# Nanobody replacements at the interface with UPF0248 protein CO114_00780

The target is UPF0248 protein CO114_00780 from unclassified Euryarchaeota, possibly a single domain of it.

Target sequence: MPTAKEVLNKIKWSKDIKKAEIWYLHRGAPNNTIVISGNDIVSLHHSFMELEGETMIPYHRLLKIFYDGKLVWERR

Starting nanobody (VHH) sequence: QVQLVESGGGLVQAGDSLRLSCAASGRTSSILLMAWFRQAPGKEREFVAAISRITGLTYYADSVRGRFTISKDNAKNTVNLRMNSLKSEDTAIYYCAAVELENYRGGFSPEGFDYWGQGTQVTVSS

Predicted complex (target, then binder):
């Protein structure tokens, strides 16, 4: 089963990152979940994704990744 | 609970445009997607278009891509479907649907949506 990082990289380099929705864990948010568009990703680093506004989200905080409305990765 | 009410249906001629609206009320803050489905006589409900309330991403069935436009007004909790270049095969009851973030499992099957409106008839004469 691919990692969240591998899935995001495949979408970025082989598909269309604009069609991605990424859910990640954030205490205090409704259902402890923040949902972002792939357009919000500035860079994919070794251990975290960088978002606009210099926000760094470690891959282990990711919950789900959807591509074009289809679930393509989910945290176990 | 969320209530959805569609409006804007009617009888039009092929080539015409029509605008549908869906007003959402109740506990709408948990809604991830709002969508339009349609059902022609003797056919299954089919996906038309969807929009993410959170990210604004839009999704379209191939049969309507380029002709229909889905949009949202979060301040009024409404979603609109602008239908251009209407064809007789667009004749159907159009349903507004919504799904909560915690219940969404991907895809656009009718079974994946939590709330449904009553439907509004669109009839396109040739």

The site spans target strands carrying E21, W23, V35, I36, S37, K64 and F66, together with the D68–G69 loop. Initially, the binder's CDR1 meets W23, CDR2 reaches E21, V35–S37 and the loop, and CDR3 extends from W23 to G69. Both chains are numbered sequentially, without an antibody numbering scheme.

All structures and effects described here are computed, and none rests on a binding measurement. Every replacement is in the binder, and each mutant is built from and compared with the running best, at first the starting design.

## The surface around target W23

Y104->L + G106->S, both in CDR3, ranks far worse. Binder Y104 packs against target W23 and F66 and hydrogen-bonds to the G69 backbone, while G106 only grazes the target. The mutant cannot be placed reliably. Leucine lacks both ring and hydroxyl, and serine may restrict a turn that glycine allows, so either could be responsible.

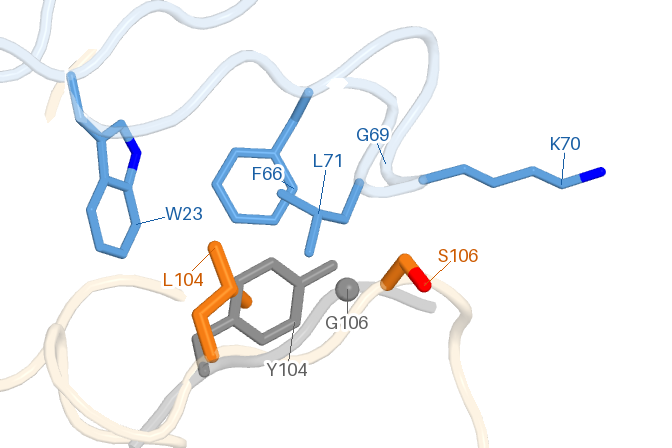
Y104->L + G106->S overlaid on the earlier pose near target W23, F66 and G69, with old side chains gray, new ones orange and target residues blue. These views use one predicted model apiece and draw its polar contacts as dashes; the description keeps to bonds found in a majority of the models.

L32->R + E102->K + F108->I brings a large predicted loss and leaves the binding mode uncertain. Arginine introduces charge where L32 of CDR1 rests on target W23, and isoleucine removes the CDR3 ring lying against target G69. E102 has only marginal contact with target N31. The packing changes are plausible causes, but neither is isolated.

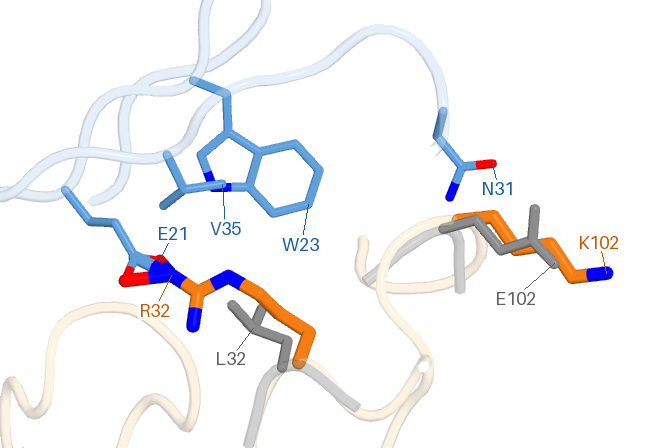
L32->R + E102->K near target E21, W23, N31 and V35.

## The CDR2 contacts

T55->H is strongly disfavored by the calculation. The binder's threonine hydrogen-bonds to target E21 and packs against E21, I36 and S37, whereas the mutant has no dependable pose. An imidazole ring may be too bulky for a position so close to the strands.

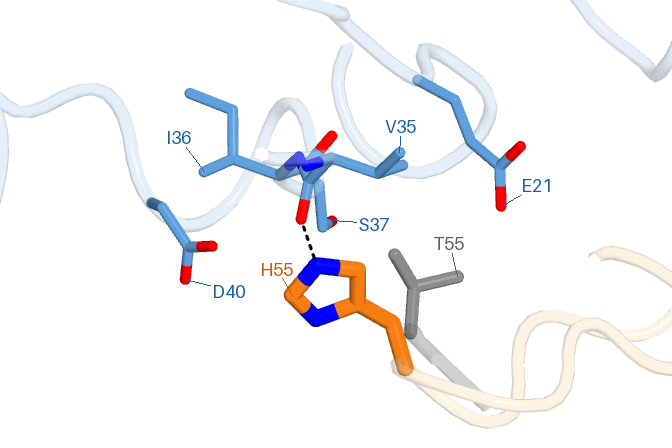
T55->H beside target E21, V35, I36 and S37.

With Y59->F, predicted affinity is much lower. Binder Y59 lies against target D68 and G69, and removing just its hydroxyl leaves the complex poorly defined. That group may suit the polar loop, but no hydrogen bond is seen from it, and the contacts do not explain so large an effect.

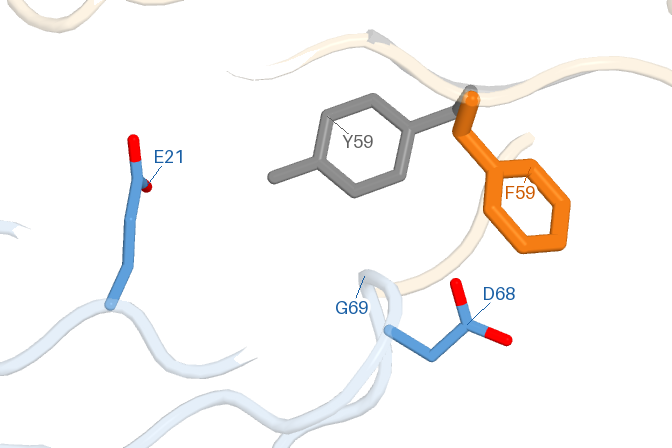
Y59->F overlaid on the earlier pose near target E21, D68 and G69.

## The loops flanking target W23 and F66

L32->I + R53->L + E102->K ranks better and becomes the running best. Binder I32 packs on target W23 as leucine did, and position 53 in CDR2 has no persistent contact before or after. K102 gives up the faint contact with target N31, and binder L101 loses target T33. These contacts do not account for the gain, which belongs to the three replacements jointly.

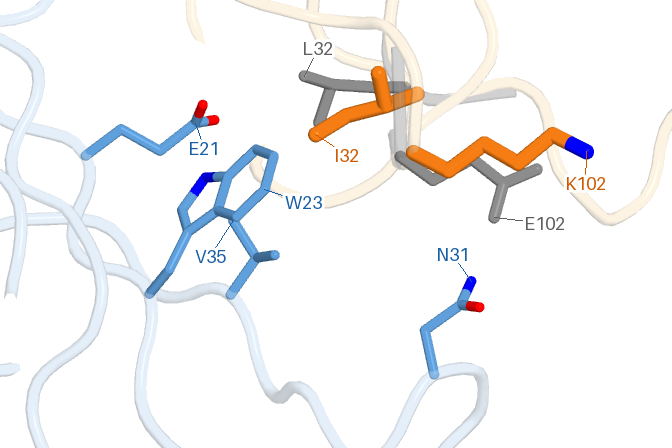
L32->I + E102->K near target E21, W23, N31 and V35.

L101->E + G107->L + F108->R produces a large predicted loss, with no trustworthy placement. Glutamate puts a charge where L101 covers target W23. Leucine may distort the backbone hydrogen bond between G107 and target G69, and arginine replaces the ring packed on that same residue. Any of these CDR3 changes could contribute.

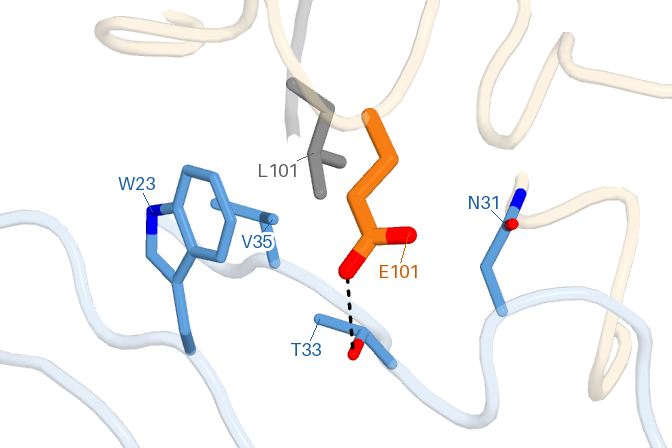
L101->E near target W23, N31, T33 and V35.

R105->Q leaves the ranking essentially unchanged and is not retained. In the running best, this CDR3 arginine merely brushes target F66 and L71. Glutamine does likewise and also grazes target K64, while binder L101 regains target T33. Although R105 lies near the like-charged K64 in the starting model, removing its charge brings no evident benefit here.

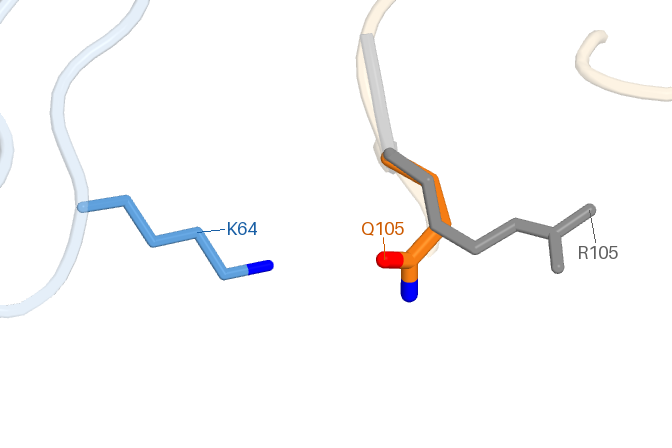
R105->Q beside target K64.

The calculation heavily disfavors I32->F + I54->N + Y104->R, and the pose becomes unreliable. Phenylalanine adds bulk against target W23, asparagine makes the contact with target V35 polar, and arginine removes the ring that meets target W23 and F66. Much of the nonpolar contact is altered at once, so the effects cannot be separated.

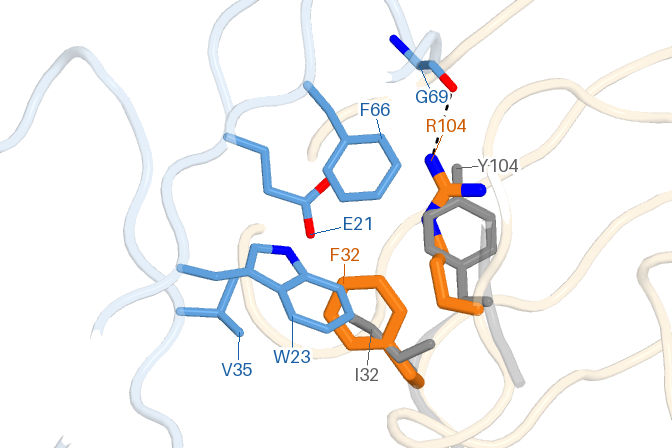
Y104->R + I32->F near target W23, V35, F66 and G69.

## Around target E21 and V35

S52->N + R105->Q gives a predicted gain, and both replacements enter the running best. N52 in CDR2 keeps serine's hydrogen bond to target E21, and Q105 remains peripheral. Binder L57 gains packing on target S37, while T55 loses its contacts with target E21 and Y104 its hydrogen bond to target G69.

Because R105->Q alone is neutral in the same background, the gain points to N52, by itself or in concert with Q105. The longer amide may hold E21 while letting CDR2 settle differently.

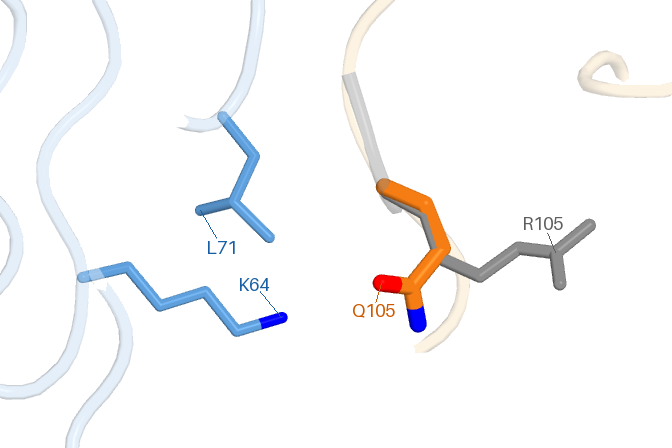
R105->Q near target K64 and L71.

I54->S ranks worse. Serine still contacts target V35, but offers much less nonpolar surface than isoleucine. Binder N52 and L57 gain packing on target E21, and T55 recovers its hydrogen bond there, while I32 loses target W23 and L57 loses target S37. The added E21 contacts apparently do not compensate for poorer hydrophobic coverage.

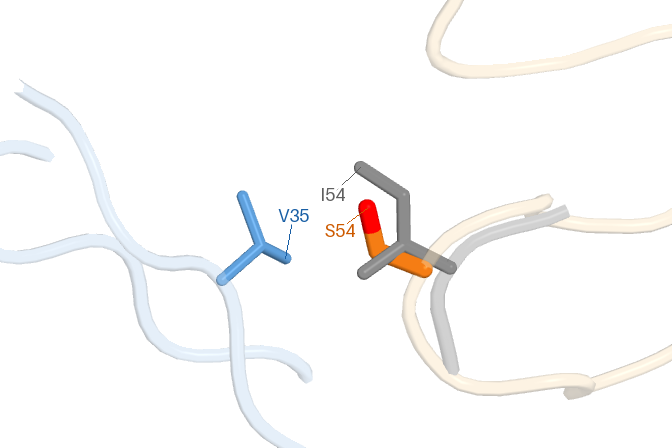
I54->S against target V35.

For I32->L + K102->E, which restores the starting residues at both positions, predicted affinity is far lower. In the running best, I32 packs on target W23 and V35 and K102 has no lasting contact. The mutant has no well-defined pose. At least one of I32 and K102 therefore seems important in this background, although the contacts do not show why a pair tolerated at the start now costs so much.

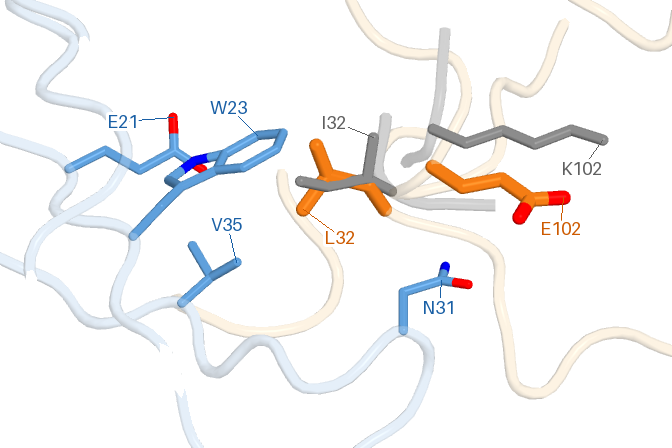
I32->L + K102->E near target E21, W23, N31 and V35.

## The target loop at D68–K70

Y59->R results in a large predicted loss. Arginine could in principle pair with target D68, but the tyrosine's packing on D68 and G69 gives way to an uncertain pose. Taken with Y59->F, this suggests that neither a plain ring nor a positive charge substitutes for the whole phenol group.

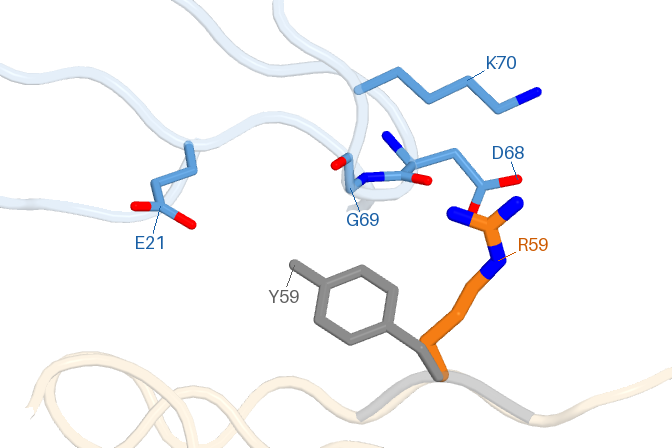
Y59->R overlaid on the earlier pose near target D68, G69 and K70.

F108->Y is favored by the calculation and is carried into the running best. Where phenylalanine packs on target G69, tyrosine packs on target K70 and hydrogen-bonds to the backbone of target D68. As the sole replacement it earns the credit, probably because its hydroxyl finds a backbone partner while its ring still lies against the loop.

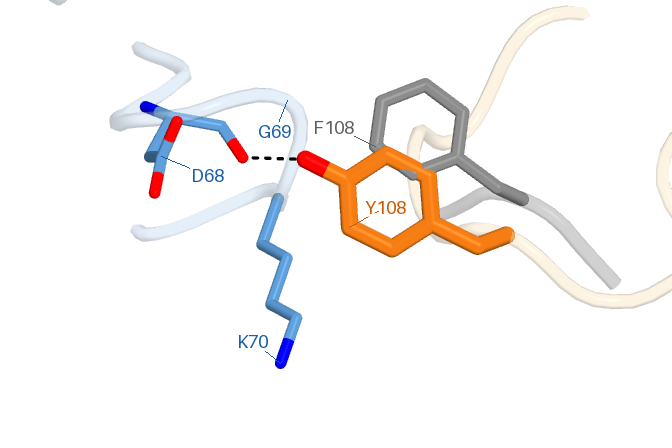
F108->Y beside target D68, G69 and K70.

I32->D + Y108->P ranks far worse, and no convincing complex emerges. Aspartate brings a carboxylate to the position that packs on target W23 and V35. Proline cannot reproduce tyrosine's hydrogen bond to target D68, offers less surface to target K70 and constrains the CDR3 backbone. Either change could underlie the loss.

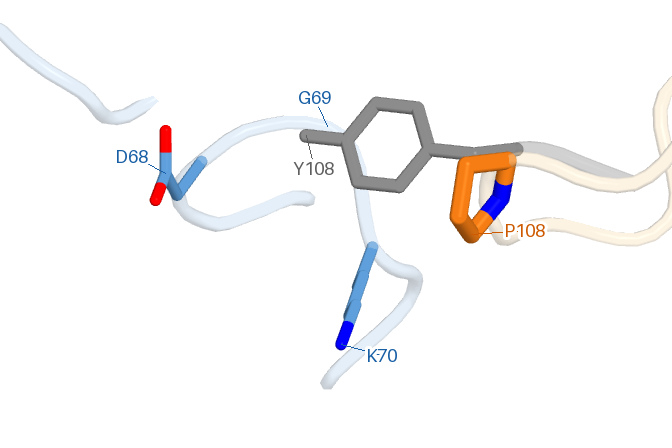
Y108->P overlaid on the earlier pose near target D68, G69 and K70.

## The target strand at V35–S37

Predicted affinity falls sharply with I32->V + L57->K. The smaller V32 keeps target W23 but loses V35. K57 in CDR2 gives up leucine's packing on target S37 and only skims target E21, despite their opposite charges.

The binder shifts, with I54 gaining target W23, N31 and T33, N52 losing its hydrogen bond to target E21, and T55 leaving target I36 and S37. CDR2 appears to slip out of register, though which replacement drives this is unresolved.

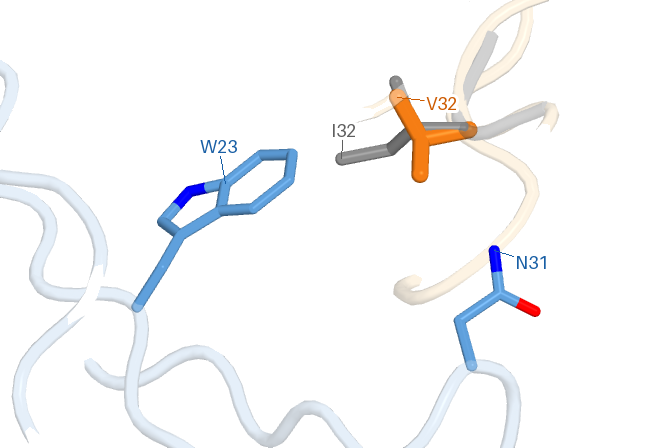
I32->V near target W23 and N31, with the earlier binder overlaid on the new pose.

T55->K + L101->D + G107->L is strongly disfavored by the calculation and yields no reliable pose. Lysine replaces the compact threonine on target V35, I36 and S37, and aspartate replaces the leucine on target W23 and N31. L107 may again disturb the backbone pairing with target G69. The loss is consistent with earlier mutants at these positions but cannot be assigned to one of them.

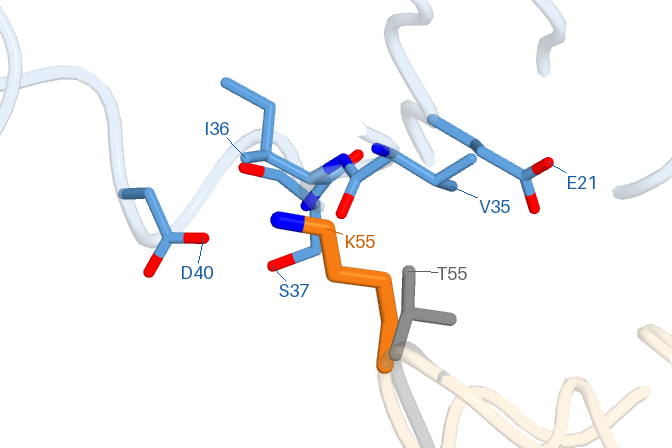
T55->K overlaid on the earlier pose near target E21, V35, I36 and S37.

## The complete interface

The best design overall carries L32->I + S52->N + R53->L + E102->K + R105->Q + F108->Y. It ranks far better than the starting nanobody, and its interface is modelled with confidence.

Final sequence: QVQLVESGGGLVQAGDSLRLSCAASGRTSSIILMAWFRQAPGKEREFVAAINLITGLTYYADSVRGRFTISKDNAKNTVNLRMNSLKSEDTAIYYCAAVELKNYQGGYSPEGFDYWGQGTQVTVSS

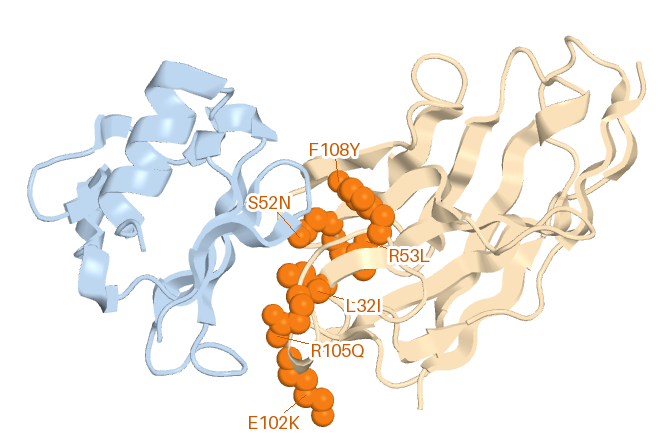
The whole final complex, with the target pale blue, the binder pale orange and side chains that differ from the start shown as orange spheres.

The predictions favor nonpolar coverage of target W23, V35 and F66. Binder I32, I54 and L101 provide aliphatic packing on the W23–V35 patch, while Y104 lays its ring against W23 and F66 and hydrogen-bonds through its backbone to target K64. Among these positions, only 54 is tested alone, and there isoleucine is preferred to serine.

Along the strands, the calculation favors a neutral hydrogen-bond donor, N52, for target E21, with compact T55 on target V35–S37 and L57 on target S37. At the D68–K70 loop it prefers tyrosine to phenylalanine at both binder positions 59 and 108, and the best model retains G107 paired with the backbone of target G69. Binder positions 53, 102 and 105 make little direct contact, and their individual roles are less clear.

The changes to avoid, on these predictions, are added bulk at binder position 55, a small polar residue at 54, and loss of either loop-facing tyrosine hydroxyl. Charged residues at the hydrophobic contacts and replacement of G106 or G107 also accompany large predicted losses, although that evidence comes only from combined mutants.